# Side-chain swaps in a nanobody against a DUF2249 protein

The target is a DUF2249 domain-containing protein from Hyphomicrobiales.

Target sequence: MTPIAAETERVIDIKDIDPRHRHMIIQQLVAHLAPGASLQLVVDHDPKPLRFQLEAKHGAHCQWTYLEQGPDIWRVRLQL

Starting nanobody (both chains are numbered sequentially): QVQLVESGGGSVQAGGSLRLSCVASGDISSIKEMGWFRQAPGKEREGVAALDIRDGSKYYADSVKGRFTVSLDNAKNTVYLQMNSLKPEDTALYYCAAEILVYLGGGQAERQRYWGQGTQVTVSA

The two are predicted to dock like this:
Amino acid sequence: MTPIAAETERVIDIKDIDPRHRHMIIQQLVAHLAPGASLQLVVDHDPKPLRFQLEAKHGAHCQWTYLEQGPDIWRVRLQL
Amino acid sequence: QVQLVESGGGSVQAGGSLRLSCVASGDISSIKEMGWFRQAPGKEREGVAALDIRDGSKYYADSVKGRFTVSLDNAKNTVYLQMNSLKPEDTALYYCAAEILVYLGGGQAERQRYWGQGTQVTVSA
Repeated sequence: MTPIAAETERVIDIKDIDPRHRHMIIQQLVAHLAPGASLQLVVDHDPKPLRFQLEAKHGAHCQWTYLEQGPDIWRVRLQL
Repeated sequence: QVQLVESGGGSVQAGGSLRLSCVASGDISSIKEMGWFRQAPGKEREGVAALDIRDGSKYYADSVKGRFTVSLDNAKNTVYLQMNSLKPEDTALYYCAAEILVYLGGGQAERQRYWGQGTQVTVSA
């Protein structure tokens, strides 16, 4: 019996990405998310500028859930 | 519940200005962010500008930076969008949005958003 449609959620630690490329890389990952899929971002601050840029580019239906809220580790789930 | 009422939309020629207003009422003590989205026909409702209530940070879509300004009058529970140097591409239905955090337990929280009814902005060439 073959499993169907279980998608593995990616977890991306933004600190592992060159700061000059972070927003471009995250926007590309979001642009290729399947409907209903999600990803997690791990950062060291509340990523409000990135969140707004995603809403400005990809629309108001971006769902944003804080899984951890600092002070040292912030973890957010986004789903289109 | 939160109620949002927009005003200030209208028609203007390219290069003109408009100021949108949004009055918040109801259970407003929980609002963390207020802002503006817009929706052109056939497109998704997209973020335009937002203001964080607690620290005063302002955010803008790249397409409106330098032309639009978001601001807040706390005494009136009103957020404004000053739109200068308007372009035909700014034509859309503009929505006020207010966001709260809903605590889920275990340090987790979900953002929920309330919407106004929208106000039309039309910019002719």

All structures here are models of the target–binder complex, and every binding outcome is a prediction drawn from them, not a measurement.

## 1. Design with D52W, D55T, L104G and R111I

With D52W, D55T, L104G and R111I, the design badly underperforms the starting nanobody in silico and yields no reliable complex. The swaps remove two salt bridges to target Lys48, along with an arginine that lies against target Arg51, Trp64 and Tyr66. Either loss could matter. The starting nanobody remains the incumbent, the best design so far.

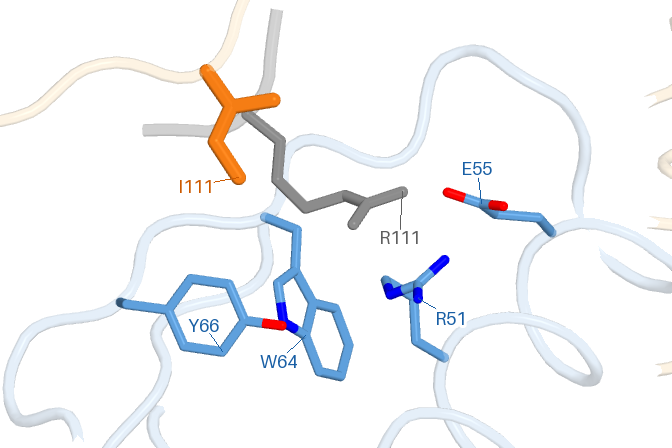
R111I overlaid on the earlier pose near target Arg51, Glu55, Trp64 and Tyr66, with the old side chain gray, the new orange and target residues blue. Here and below, any dashes link polar atoms that lie close in one sampled model; the discussion ignores those that don't recur across predictions.

## 2. Design with E33D, Y59T, G107K and R111G

Combining E33D, Y59T, G107K and R111G gives far weaker predicted binding and no dependable pose. In the incumbent, Glu33 pairs with target Arg51, while Tyr59 covers target Lys48, Pro49 and Phe52. Shrinking both, and deleting the side chain at 111, plausibly strips away too much contact.

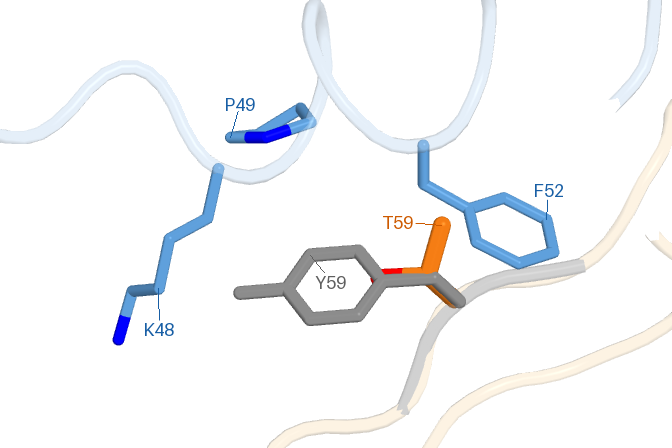
Y59T overlaid on the earlier pose beside target Lys48, Pro49 and Phe52.

## 3. Design with K32D

K32D alone performs on a par with the incumbent in silico and is not kept. Neither side chain at this CDR1 position touches the target consistently. Binder Asp55 and Tyr59 lose their contacts with target Lys48 at no evident net cost.

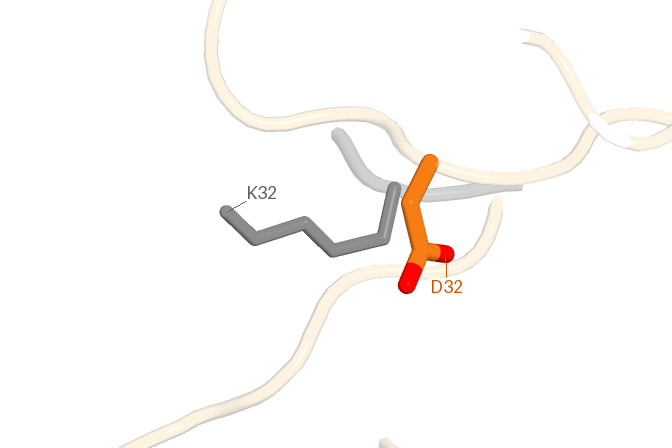
K32D, with no target residue near enough to draw.

## 4. Design with G107Y

The G107Y design is predicted to bind more weakly. This CDR3 position keeps its backbone hydrogen bond to target Gln69, and the ring adds no steady contact. The contacts leave the decline unexplained, although bulk may be awkward here.

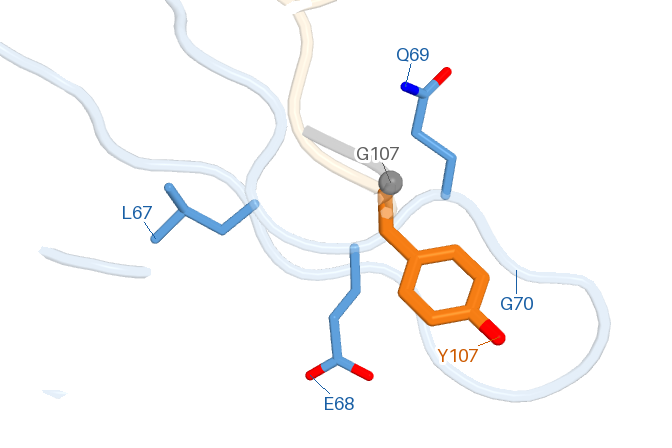
G107Y beside target Leu67, Glu68, Gln69 and Gly70.

## 5. Design with E33G, E99K and R111G

E33G, E99K and R111G together underperform by a wide margin in silico, with no trustworthy placement on the target. Lysine at 99 would relieve a like-charge approach to target Glu55, but it brings positive charge toward target Arg51 just as that residue loses its partner, binder Glu33. The packing of binder Arg111 is sacrificed too.

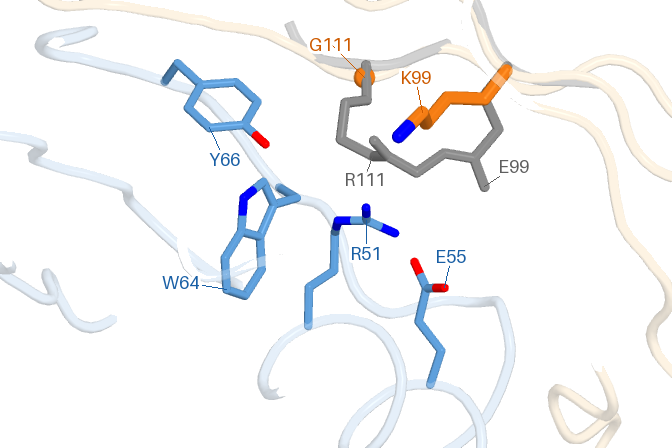
R111G and E99K overlaid on the earlier pose near target Arg51, Glu55, Trp64 and Tyr66.

## 6. Design with G107S

G107S leaves predicted binding essentially unchanged, so glycine stays. Serine preserves the backbone bond to target Gln69 and adds a hydrogen bond to the backbone of target Leu67, without apparent benefit. The position seems to tolerate a small side chain better than a large ring.

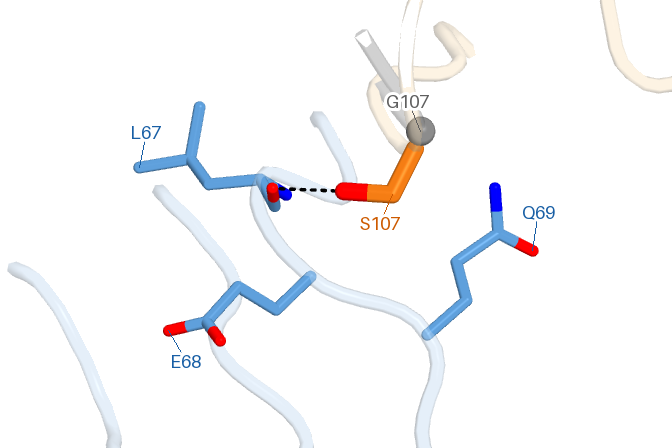
G107S beside target Leu67, Glu68 and Gln69.

## 7. Design with I53L, Y103P, Q108E and R111Y

Carrying I53L, Y103P, Q108E and R111Y, this design outperforms in silico and becomes the incumbent. Tyr111 packs against target Arg51, Trp64 and Tyr66 as arginine did, but without repelling Arg51. It also trades a backbone bond with Trp64 for a hydrogen bond to Tyr66.

Binder Glu108 still rests on target Leu67, and positions 53 and 103 make no lasting contact. The tyrosine is an attractive explanation, though its contribution is not isolated.

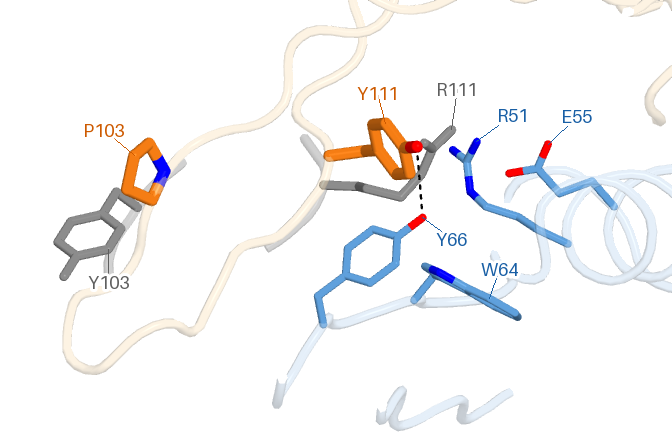
R111Y and Y103P, shown with target Arg51, Glu55, Trp64 and Tyr66.

## 8. Design with S57D

S57D is predicted to bind more tightly and is carried forward. Serine had no steady contact, whereas aspartate just brushes target Lys48. With binder Asp52 and Asp55 already there, a third CDR2 carboxylate probably strengthens the attraction to this lysine even without close contact.

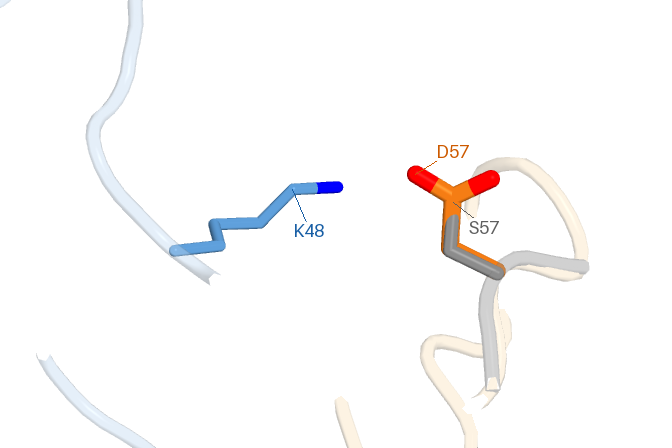
S57D near target Lys48.

## 9. Design with M34L, D55N, E99D and E108I

The combination of M34L, D55N, E99D and E108I underperforms in silico. Neutral Asn55 gives up the salt bridge to target Lys48, and binder Arg113 loses its hydrogen bond to the backbone of target Ala60. Asp99 retains the bridge to target Arg51 that Glu99 makes in the incumbent, Ile108 still meets target Leu67, and position 34 makes no steady contact. Reduced negative charge around Lys48 is one possible cause.

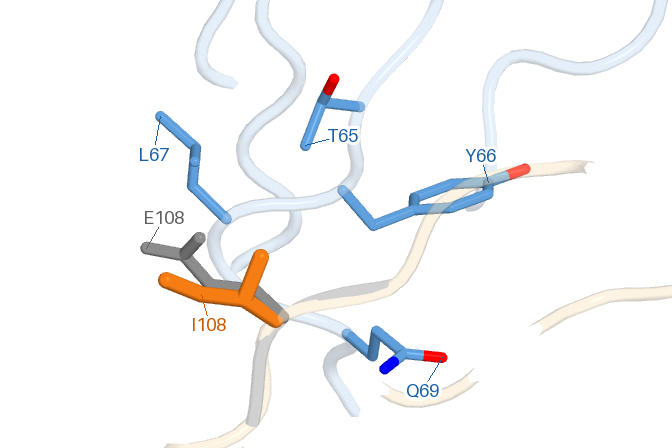
E108I beside target Thr65, Tyr66, Leu67 and Gln69.

## 10. Design with L104N, Y111F and R113D

Predicted binding falls sharply with L104N, Y111F and R113D, and no credible pose emerges. R113D replaces the salt-bridge partner of target Glu55 with a like charge, a likely liability. Phe111 also lacks the hydroxyl available for bonding to target Tyr66, while the replaced Leu104 only grazed target Thr65.

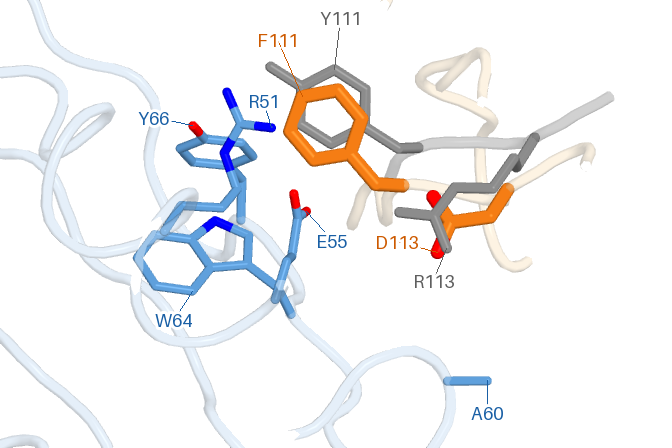
Y111F and R113D overlaid on the earlier pose near target Arg51, Glu55, Ala60, Trp64 and Tyr66.

## 11. Design with E33Q, Y59V and Y111L

A design bearing E33Q, Y59V and Y111L is predicted to bind more weakly. Gln33 reduces the salt bridge with target Arg51 to a hydrogen bond, and Val59 no longer reaches target Lys48. Leu111 keeps the packing but not the hydrogen bond to target Tyr66. Framework residues Arg45 and Gly47 also lose their backbone bonds to target Ala60 and Glu55, suggesting a looser fit overall.

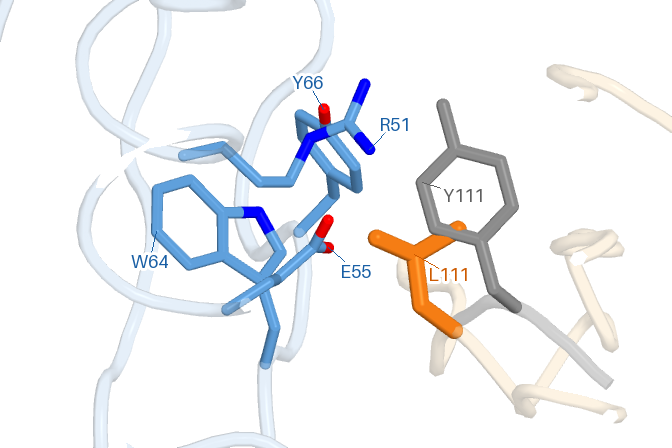
Y111L among target Arg51, Glu55, Trp64 and Tyr66.

## 12. Design with E99Q, A109Y and Y111V

E99Q, A109Y and Y111V jointly underperform in silico. Gln99 hydrogen-bonds to target Arg51 and Glu55 but forfeits the salt bridge, and Val111 falls short of Arg51. Tyr109 merely keeps the backbone bond to target Tyr66. The pose shifts and the same two framework bonds disappear, perhaps because the binder grips Arg51 less well.

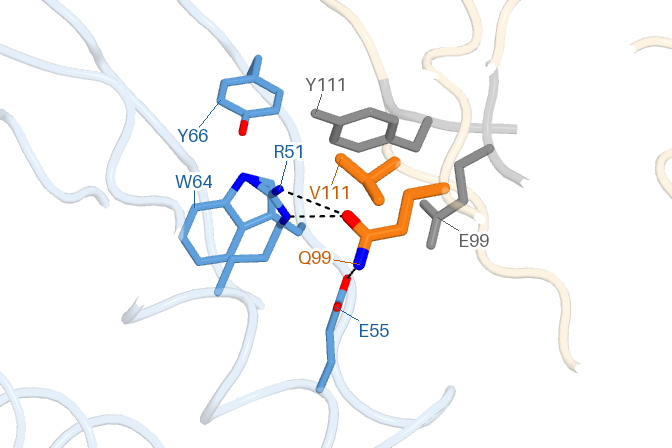
Y111V and E99Q with target Arg51, Glu55, Trp64 and Tyr66.

## 13. Design with K32D, A50R and E99D

Tighter binding is predicted for K32D, A50R and E99D, and all three enter the incumbent. Arg50 in CDR2 keeps alanine's contact with target Phe52 and adds a salt bridge to target Glu55, despite approaching target Arg51. The shorter Asp99 still pairs with Arg51 but no longer crowds Glu55. Asp32 has no steady contact.

Elsewhere, binder Glu110 engages target Thr65, while binder Tyr111 and Arg113 lose contacts with target Trp64 and Ala60, respectively. Better charge matching around Glu55 is a reasonable inference, though no single swap can be credited.

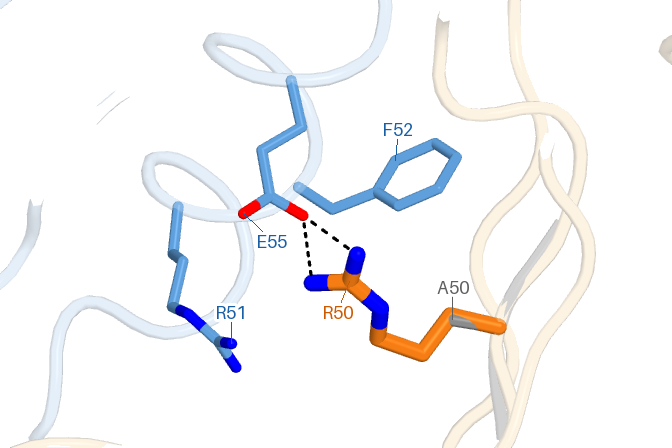
A50R beside target Arg51, Phe52 and Glu55.

## 14. Design with Y59N, D99I, A109L and E110Y

With Y59N, D99I, A109L and E110Y, the design is predicted to bind much more weakly. Ile99 abandons target Arg51, and binder Arg50 loses its bridge to target Glu55. Tyr110 moves from target Thr65 to Gln63, Leu109 gains contact with target Gln69, and Asn59 still touches target Pro49 and Phe52. The new contacts apparently cannot replace the lost charge pairs.

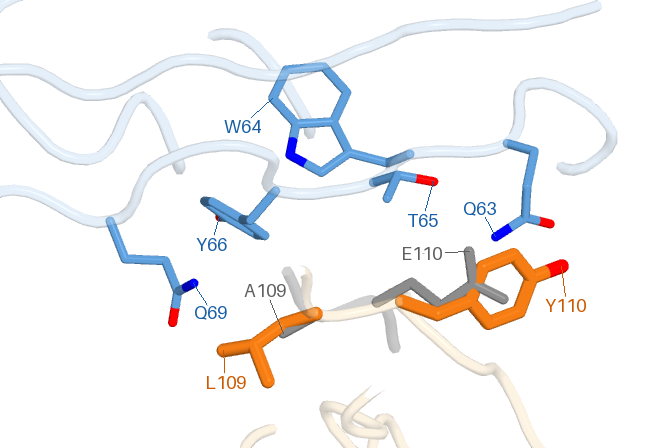
A109L and E110Y along target Gln63, Trp64, Thr65, Tyr66 and Gln69.

## 15. Design with Y59F, D99T and R113N

Y59F, D99T and R113N together underperform heavily in silico. Phe59 packs against target Lys48, Pro49 and Phe52, but Thr99 and Asn113 lose the salt bridges to target Arg51 and Glu55, the likelier source of harm. Further along CDR3, hydrogen bonds to target Thr65 and Gln69 also vanish.

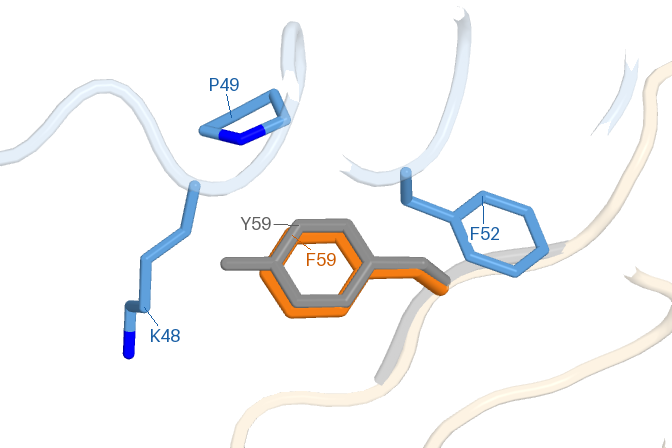
Y59F beside target Lys48, Pro49 and Phe52.

## 16. Design with R50S, D57F, Y59M and Y111A

Far weaker binding is predicted for R50S, D57F, Y59M and Y111A. Ser50 cannot bridge to target Glu55, and Phe57 drops the bridge that Asp57 makes to target Lys48 in the incumbent. Binder Asp55 also releases that lysine, although Asp32 picks it up. Met59 preserves its packing, but Ala111 leaves target Arg51 and Tyr66 for Gln63 and Trp64. These losses probably compound.

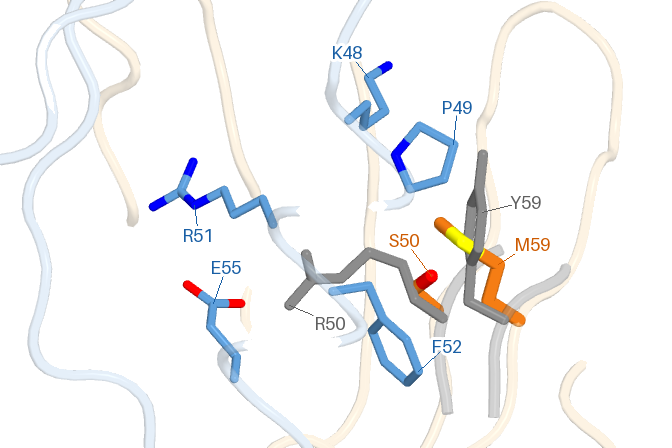
Y59M and R50S with target Lys48, Pro49, Arg51, Phe52 and Glu55.

## 17. Design with D99P, L101Q, E108I and E110Q

The design with D99P, L101Q, E108I and E110Q substantially underperforms in silico. Pro99 loses the bridge to target Arg51, Gln110 only skims target Thr65, and binder Asp57 parts from target Lys48. Gln101 gains a hydrogen bond to target Gln69 as binder Gly107 loses one, while Ile108 stays on target Leu67. Removing three acidic side chains may outweigh any gain.

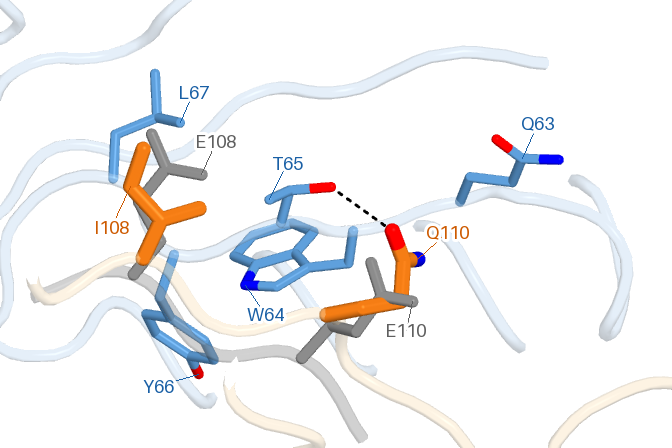
E108I and E110Q along target Gln63, Trp64, Thr65, Tyr66 and Leu67.

## What the predictions favor

Design 13 is the best overall, with a confidently modeled interface and far tighter predicted binding than the start. It carries K32D, A50R, I53L, S57D, E99D, Y103P, Q108E and R111Y.

Final sequence: QVQLVESGGGSVQAGGSLRLSCVASGDISSIDEMGWFRQAPGKEREGVARLDLRDGDKYYADSVKGRFTVSLDNAKNTVYLQMNSLKPEDTALYYCAADILVPLGGGEAEYQRYWGQGTQVTVSA

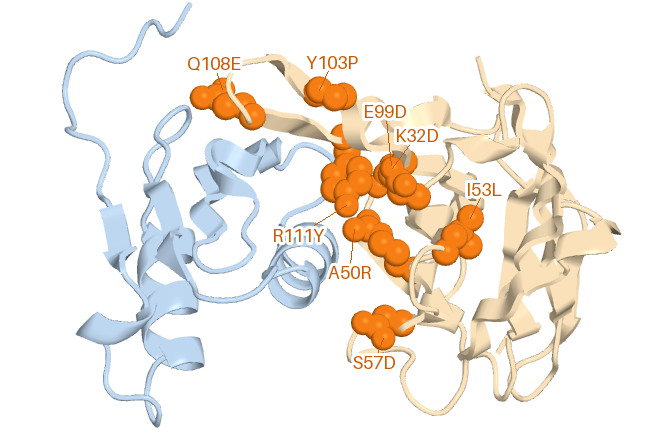
The final complex, with the target pale blue, the binder pale orange and side chains that differ from the start as orange spheres.

The predictions favor matching the target's helical charges individually. Target Lys48 takes carboxylates at binder positions 52, 55 and 57, with S57D the only gain isolated to one swap. Target Arg51 takes acids at 33 and 99, and target Glu55 takes arginines at 50 and 113.

Packing complements these pairs. Binder Tyr59 covers target Pro49 and Phe52, while Tyr111 lies against target Arg51 and Tyr66, with binder Leu101 also on Tyr66. Along the target's strands, CDR3 uses backbone bonds from 107 and 109, Glu108 against Leu67 and Glu110 against Thr65. Framework residues 37, 45, 47 and 115 hold target Glu55 and Ala60.

The models discourage a bulky ring at binder position 107. On the less direct evidence of combined swaps, they also disfavor removing the acid at 99 or the arginine at 113, shrinking the tyrosines at 59 and 111, and trading salt bridges for neutral contacts.